# A minibinder against a BLUF domain: review of the substitutions

The surface that the binder covers on this BLUF domain-containing protein from Alphaproteobacteria consists of an exposed strand edge, a neighboring helix and a few residues beyond them. The binder is a 63-residue miniprotein.

Target sequence: MLCRLLYVSRISDAAAANLPHAMEEILVVSARRNTPDAVTGLLLADGASFVQVLEGPDARVIACYERILQDQRHHDIRLRSLASIDERSFPRWSMCGLTLSDLEDKLLAASDIAFELREADPGALLQHLEGLAARHARQLDAAHAKLVAASSSSGRASPTV

Starting binder: MPPEPTDRQVLAAALEFLRLASESGNLPVELVFFPDGTTVIVRVYRPGSDEPVAEFRIRLRPQ

Here is the predicted structure of the unmutated complex.
């Protein structure tokens, strides 16, 4: 069964101290693990919280989420939605990431809508993530290609597919 | 007195429910979890529609 899982969490203090580095580590490992499992999705960080969507075969998505529950780079992890789906919203990336940097934060603030990722309705949150992915699709495609190349780099014993 | 269910047990139960609901009606189903973990909304959709045809509220834990 094709499913979608959405969760929110708090970024640990250690990861938040160097968020670009923490994001890179997460994304490389995620792309490597998710490619053979046909898991796709998007990771969003707003400086304090992660929001992540996972899509794929239900057993693989659940196994991925169980590993995420053990990751020390975040805590207070809350499952927000689990759904059966006919079609993926994020089919292009085994995992990709966006940080709500000053540029993205300005766009959210300009909306005049108080938006709190941890409390947002999951449907509204999914629509927001879809909009970000569409707006930044070229950047995400390029970043994903680099992650796939890095995942199969020389000096490692386990290339990705 | 049984201990509180783990996140893994809740996840396993939610997945099993989703599988059964999907197989029984062949309709898209969404489980929406409240941020405080007290409530789950079950939404059933007509294929290709973003409007639910049924919605159930399940209280997971009283205060």
């Amino acid at each position: 069964m094709l499913c979608r899982l959405l969760y929110v969490s708090r970024i640990s203090d250690a990861a938040a101290a160097n968020l670009p580095h923490a994001m890179e580590e997460i994304l490389v490992v995620s792309a490597r693990r998710n490619t053979p499992d046909a898991v796709t999705g998007l990771l969003l960080a707003d400086g304090a919280s992660f929001v992540q969507v996972l899509e794929g075969p239900d057993a693989r998505v659940i196994a991925c989420y169980e590993r995420i529950l053990q990751d020390q780079r975040h805590h207070d992890i809350r499952l927000r939605s689990l759904a059966s789906i006919d079609e993926r919203s994020f089919p292009r990336w085994s995992m990709c990431g966006l940080t709500l940097s000053d540029l993205e934060d300005k766009l959210l603030a300009a909306s005049d809508i108080a938006f709190e990722l941890r409390e947002a309705d999951p449907g509204a949150l999914l629509q927001h993530l879809e909009g970000l992915a569409a707006r930044h699709a070229r950047q995400l495609d390029a970043a994903h290609a680099k992650l796939v190349a890095a995942s199969s780099s020389s000096g490692r014993a386990s290339p990705t597919v | 007195m049984p201990p509180e269910p783990t996140d893994r047990q809740v996840l396993a139960a939610a997945l099993e429910f989703l599988r059964l609901a999907s197989e029984s009606g062949n309709l898209p189903v969404e489980l929406v979890f409240f941020p405080d973990g007290t409530t789950v909304i079950v939404r059933v959709y007509r294929p290709g529609s973003d409007e639910p045809v049924a919605e159930f509220r399940i209280r997971l834990r009283p205060q």

Every structure here was computed, and every gain or loss is an estimate rather than a measurement.

In the starting model, the binder's first strand paired with the target's edge strand, Val29, Leu31 and Phe33 forming backbone hydrogen bonds with target Ser84, Leu82 and Arg80, respectively. The binder's helix lay alongside, with Leu11, Leu15 and Leu18 facing the target. All substitutions are in the binder, and each mutant was compared with the baseline, the best design up to that point.

## 1. Ala12Arg, Leu31Val, Phe33Leu

The calculation disfavored this mutant. Val31 kept the backbone bond to target Leu82, and position 12 made no lasting contact before or after. Leu33 still packed against target Leu79 and Arg80 but no longer reached Ser81. The smaller side chain may have covered the strand less well, though its effect was not isolated.

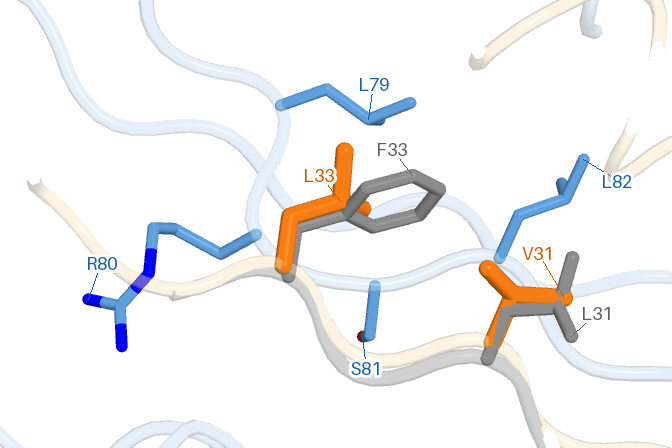
Phe33Leu and Leu31Val beside target Leu79 to Leu82, with old side chains gray, new ones orange and target residues blue. Here and below, any dashes link polar atoms that lie close in one sampled model; the description keeps to bonds found in a majority of the models.

## 2. Val29Asn, Leu31Trp, Pro35Asp

The predicted effect was strongly negative, and no reliable binding mode emerged. Val29 and Leu31 had paired with the target strand, while Pro35 had rested on target Arg80 and Glu119. Asparagine suits strands poorly, tryptophan needs much more room, and aspartate could repel Glu119, so any of them might have contributed.

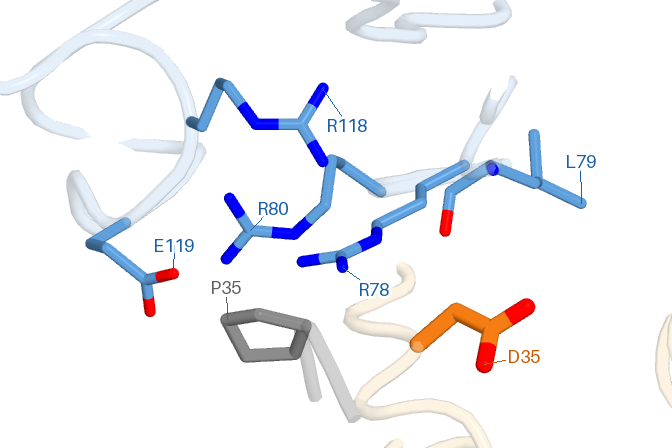
Pro35Asp, overlaid on the baseline pose, near target Arg78, Arg80 and Glu119.

## 3. Leu11Asp, Leu18Val

This pair was heavily disfavored by the calculation, which could not place the binder with confidence. Leu11 had packed against target Ile62 and Tyr65, and Leu18 against target Met1 and Leu82 to Ser84. Burying a carboxylate is costly, and valine is shorter and less suited to a helix, so both patches probably suffered.

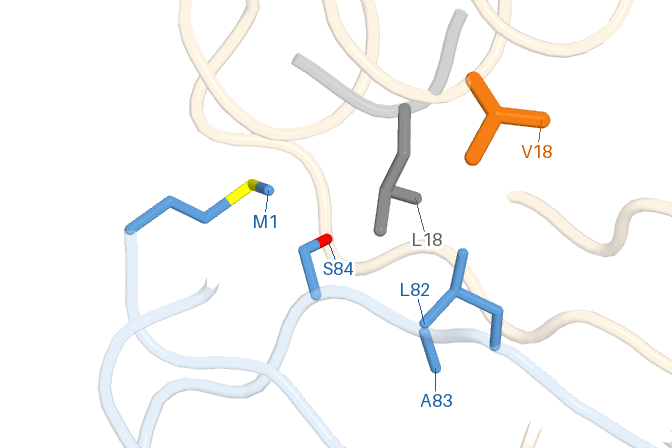
Leu18Val, superposed on the baseline pose, with target Met1, Leu82, Ala83 and Ser84.

## 4. Leu18Glu, Pro35Ser

The two substitutions had a large negative predicted effect. The binder's position became uncertain, leaving only the old contacts as a guide. Glutamate would bring a charge against the nonpolar target Met1 and Leu82, while serine would give up the proline ring that had lain on target Arg80 and Glu119.

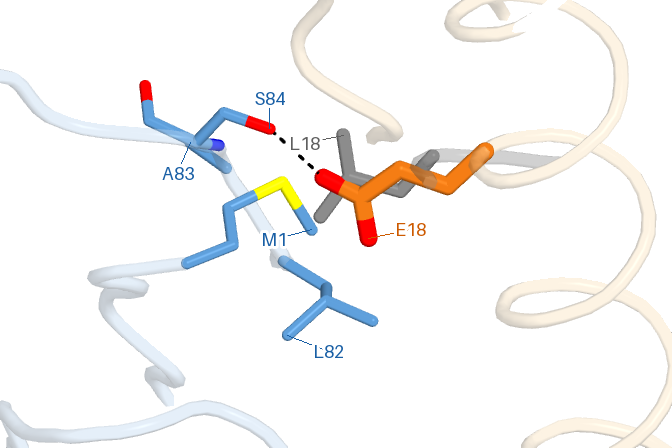
Leu18Glu with target Met1, Leu82, Ala83 and Ser84.

## 5. Val29Ser, Leu31Arg

The calculation strongly disfavored this combination and found no convincing complex. Both original residues had bonded to the target through their backbones, which serine and arginine could also do in principle. Their hydrophobic side chains may therefore have mattered by holding the binder's strand in shape.

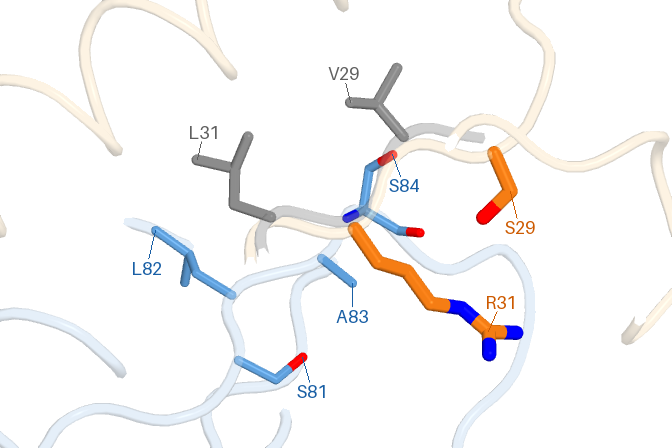
Leu31Arg and Val29Ser, laid over the baseline pose, along target Ser81 to Ser84.

## 6. Leu15Asn, Phe33Glu, Arg43Lys

The predicted effect was sharply negative, with no dependable docking. Leu15 had covered target Asp58 and Ile62, and Phe33 had covered target Leu79 to Ser81. Making both polar was a likelier cause than the conservative change at Arg43, which had only grazed target Asp121.

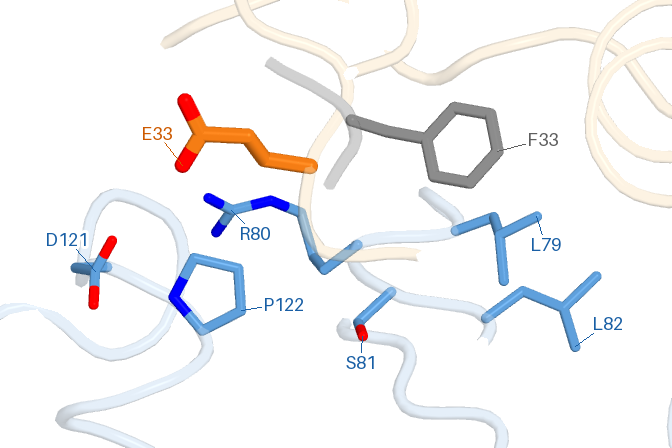
Phe33Glu, overlaid on the baseline pose, with target Leu79 to Leu82, Asp121 and Pro122.

## 7. Leu11Val, Phe33Leu, Phe34Glu

This mutant was disfavored by the calculation. Val11 retained the packing on target Ile62 and Tyr65, but Leu33 again fell short of target Ser81, and Glu34 lost a faint contact with target Arg80. Binder Leu15, Arg19 and Pro35 picked up contacts, which apparently did not make up for the changes.

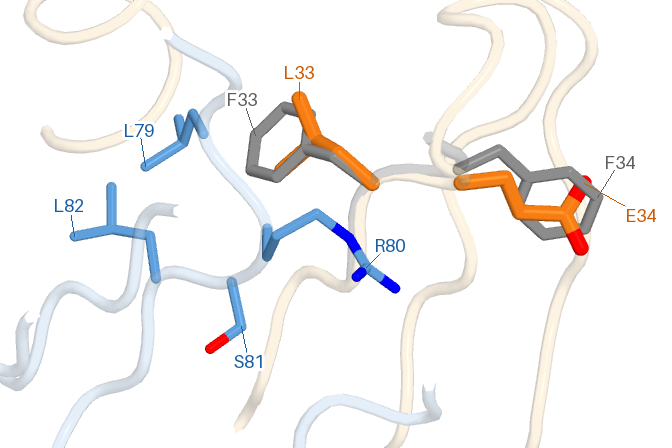
Phe33Leu and Phe34Glu beside target Leu79 to Leu82.

## 8. Glu30Ile

The calculation favored this single substitution. Glu30 had hydrogen-bonded to target Ser81 and packed on target Ala83, whereas Ile30 kept only the packing. Elsewhere, binder Leu27 reached target Ser84 and Phe33 reached target Leu82, while Leu15 and Leu18 lost some contacts.

Isoleucine is β-branched and suits a strand, and its nonpolar surface matches an alanine, which may have outweighed the lost hydrogen bond. This mutant became the baseline.

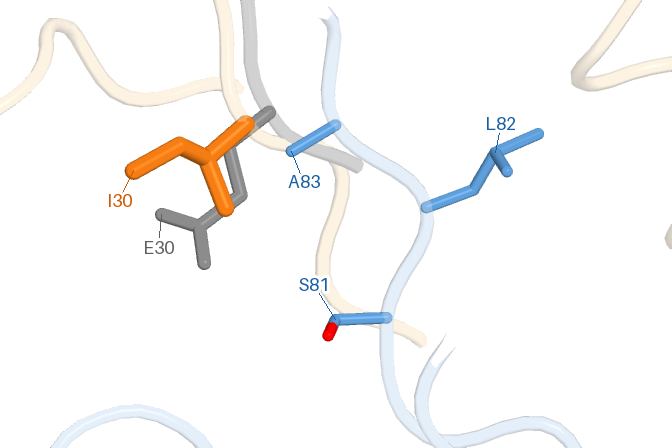
Glu30Ile next to target Ser81, Leu82 and Ala83.

## 9. Phe33Arg

On its own, this substitution had a strongly negative predicted effect. The phenyl ring had spanned target Leu79 to Leu82, and with arginine the binder had no well-defined placement. A flexible, charged side chain probably could not replace that broad nonpolar contact, particularly near target Arg80.

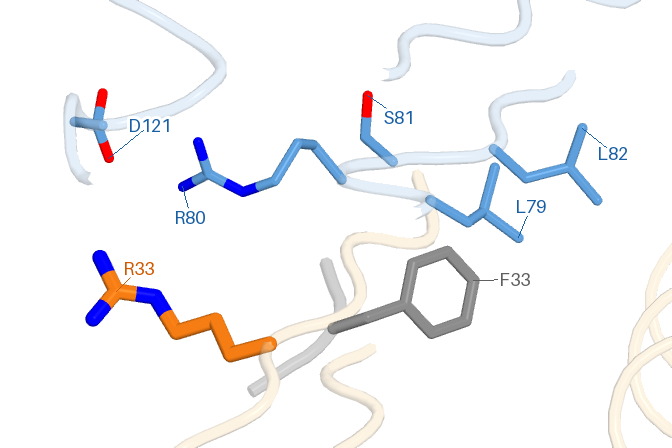
Phe33Arg, superposed on the baseline pose, with target Leu79 to Leu82 and Asp121.

## 10. Val29Ala, Phe33Leu

The calculation disfavored this mutant by a wide margin, and its binding mode was unresolved. Val29 and Phe33 had held opposite ends of the strand pairing, at target Ser84 and Arg80. Both replacements were nonpolar but smaller, suggesting that size or strand preference mattered as well as hydrophobicity.

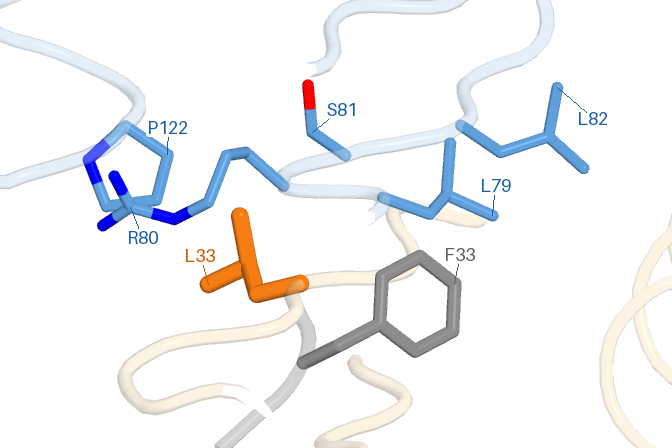
Phe33Leu with target Leu79 to Leu82 and Pro122.

## 11. Ile30Arg, Leu31Phe

The predicted effect was markedly negative, and the complex could not be modelled with confidence. Arginine replaced the compact side chain on target Ala83, and phenylalanine added bulk where the binder's backbone met target Leu82. Either could have disturbed the middle of the pairing.

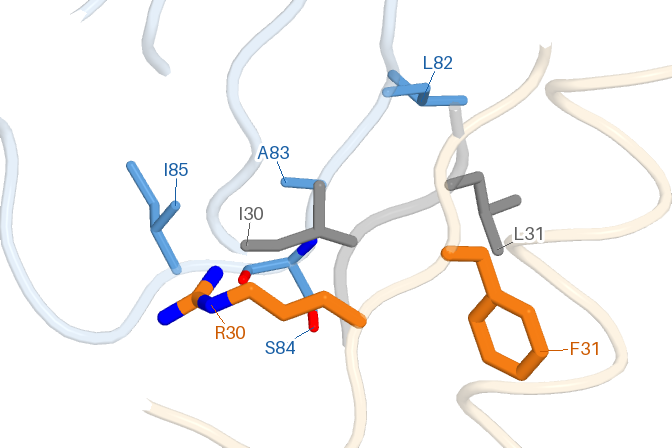
Ile30Arg and Leu31Phe, laid over the baseline pose, along target Leu82 to Ile85.

## 12. Ala12Arg, Leu27Phe, Val32Leu

This combination was favored by the calculation. Leu32 packed on target Pro122 as valine had, and Arg12 made no lasting contact. Phe27 merely brushed target Ser84, where leucine had packed on both it and target Met1. These local contacts did not explain the gain.

Farther away, binder Arg8 formed a salt bridge with target Glu66, and Leu15 and Leu18 regained target Asp58 and Ala83, while Asp7 and Phe33 lost target Leu69 and Leu82. The helix may have settled differently, but no one substitution could be credited. All three entered the baseline.

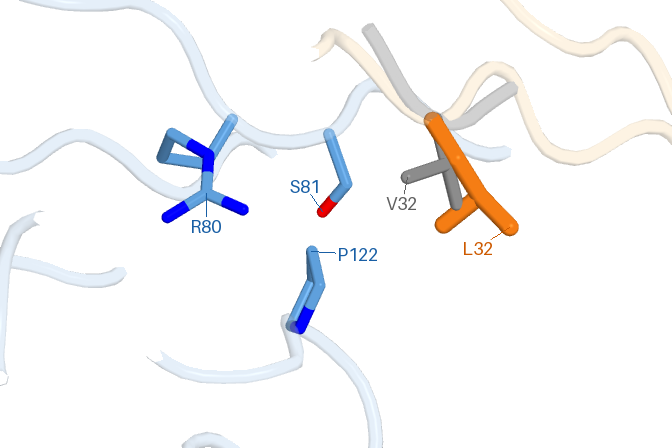
Val32Leu near target Arg80, Ser81 and Pro122.

## 13. Pro35Leu

The predicted effect of this lone substitution was large and negative. Pro35 had packed on target Arg80 and Glu119, whereas Leu35 made only glancing contact with target Arg78. Binder Phe33 and Phe34 gained contacts, and Leu18 lost target Ser84. Proline's rigid ring probably shaped the loop to fit in a way that leucine could not.

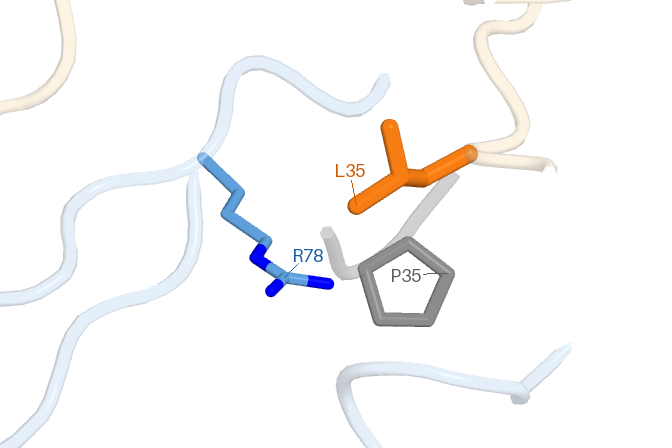
Pro35Leu near target Arg78, with the baseline binder overlaid on the new pose.

## 14. Leu11Trp, Leu15Lys, Leu32Ile

The calculation strongly disfavored this mutant, in which the binder shifted on the target. Trp11 kept target Ile62 and Tyr65, added Leu5, Leu69 and Leu79, and hydrogen-bonded to Glu66. Lys15 traded packing on target Asp58 and Ile62 for a salt bridge with Glu66.

Ile32 left target Pro122 and took up the Arg80 pairing previously made by Phe33, suggesting that the strand had slipped in register. Binder Arg8 lost its salt bridge and Leu18 part of its packing. A better-connected residue did not make a better design.

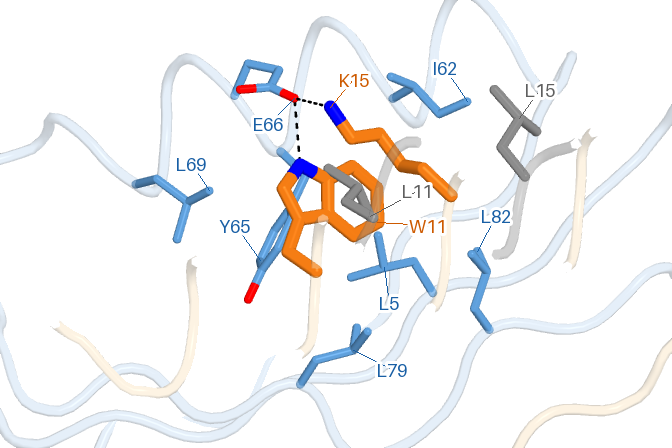
Leu11Trp and Leu15Lys among target Leu5, Ile62, Tyr65, Glu66, Leu69 and Leu79.

## 15. Pro28Ile, Phe33Ile

Together these had a strongly negative predicted effect. Ile28 packed on target Asp86, where proline had only skimmed target Ser84. Ile33 kept the packing on target Leu79 and Arg80 and the strand pairing, but lost an additional backbone hydrogen bond to Arg80. Such modest changes hardly accounted for the drop, and the loss of the aromatic ring or of loop rigidity may have contributed.

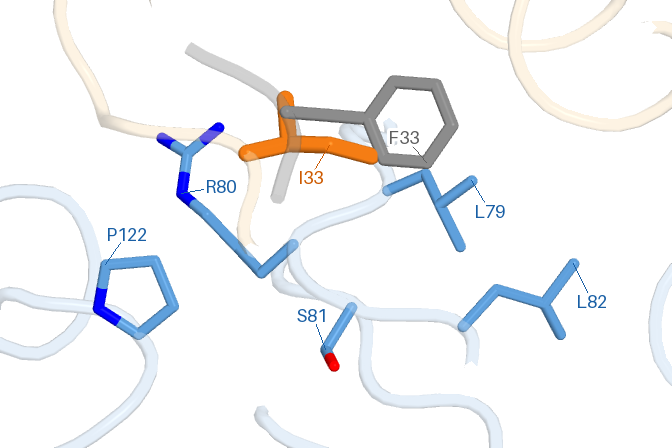
Phe33Ile beside target Leu79 to Leu82 and Pro122.

## 16. Leu15Arg, Leu31Val, Phe33Leu

This mutant was heavily disfavored by the calculation and lacked a credible pose. Arginine might seem suited to target Asp58, but Leu15 had also packed on the nonpolar target Ile62. The two strand substitutions had still allowed docking in mutant 1, which cast suspicion on Arg15, although the baseline had since changed.

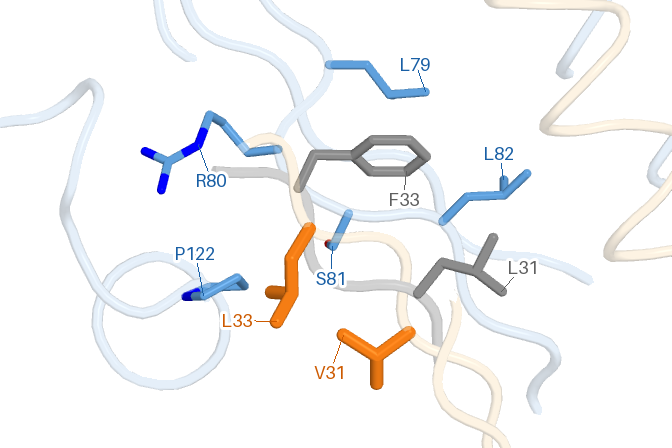
Phe33Leu and Leu31Val with target Leu79 to Leu82 and Pro122.

## 17. Leu11Pro, Leu31Val, Phe33Leu

The predicted effect was severely negative, with no trustworthy placement of the binder. Proline lacks the amide hydrogen that a helix needs, so it probably distorted the segment where Leu11 had met target Ile62 and Tyr65. The two strand substitutions may have added to the damage.

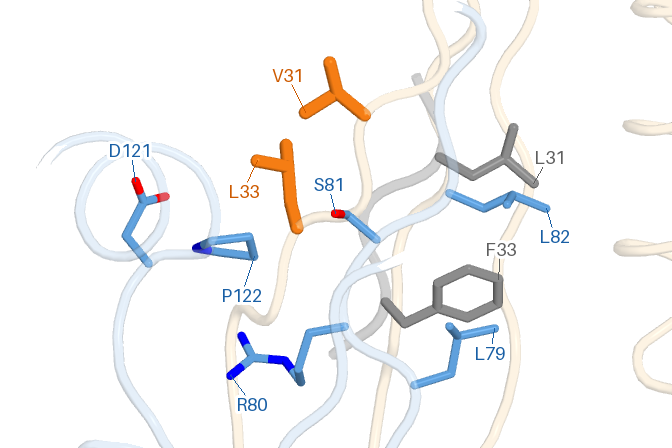
Phe33Leu and Leu31Val, superposed on the baseline pose, with target Leu79 to Leu82, Asp121 and Pro122.

## 18. Arg8Lys, Ser22Arg

The calculation favored this pair. Ser22 had scarcely reached target Met1. Arg22 packed on target Met1 and Ser84, hydrogen-bonded to Ser84 and the Ile85 backbone, and formed a salt bridge with Asp86. Lys8, meanwhile, gave up the salt bridge to target Glu66.

Arg22 was the likelier source of the gain, since its long chain and charged tip suited this partly nonpolar, partly acidic rim, but it was not tested alone. Both substitutions were kept.

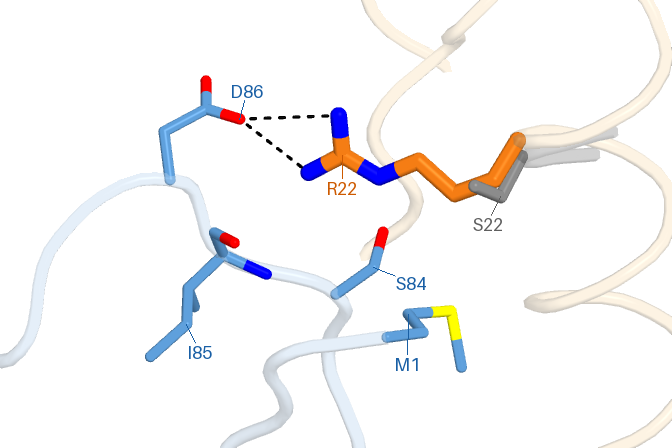
Ser22Arg with target Met1, Ser84, Ile85 and Asp86.

## The resulting design

Mutant 18 was the best design overall, carrying Arg8Lys, Ala12Arg, Ser22Arg, Leu27Phe, Glu30Ile and Val32Leu. The calculation strongly favored it over the start and modelled its interface with confidence.

Final binder: MPPEPTDKQVLRAALEFLRLARESGNFPVILLFFPDGTTVIVRVYRPGSDEPVAEFRIRLRPQ

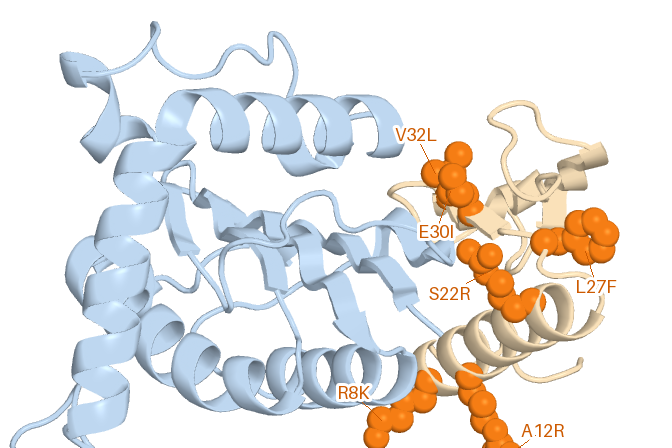
The final complex, with the target pale blue, the binder pale orange and the side chains that differ from the start as orange spheres.

## What the target wants from a binder

The predictions favored a strand paired in register with target Arg80, Leu82 and Ser84, through binder Phe33, Leu31 and Val29. Nonpolar side chains suited it: isoleucine at 30 over target Ala83, valine or leucine at 32 against target Pro122, and phenylalanine at 33, with proline at 35 in the following loop. The clearest evidence concerned positions 30, 33 and 35, each of which was changed alone.

On the helix, the favored designs kept leucines at 11 and 15 against target Ile62, and at 18 against target Met1 and Leu82. Charged residues fitted at the rim, with Arg19 at target Asp58 and Arg22 at target Asp86.

The calculation disfavored mutants that put polar residues in place of the central leucines, Val29 or Phe33, shrank Phe33, enlarged Leu31, removed Pro35 or introduced proline into the helix. Most of these changes were tested only in combination, so they are cautions rather than individual rules.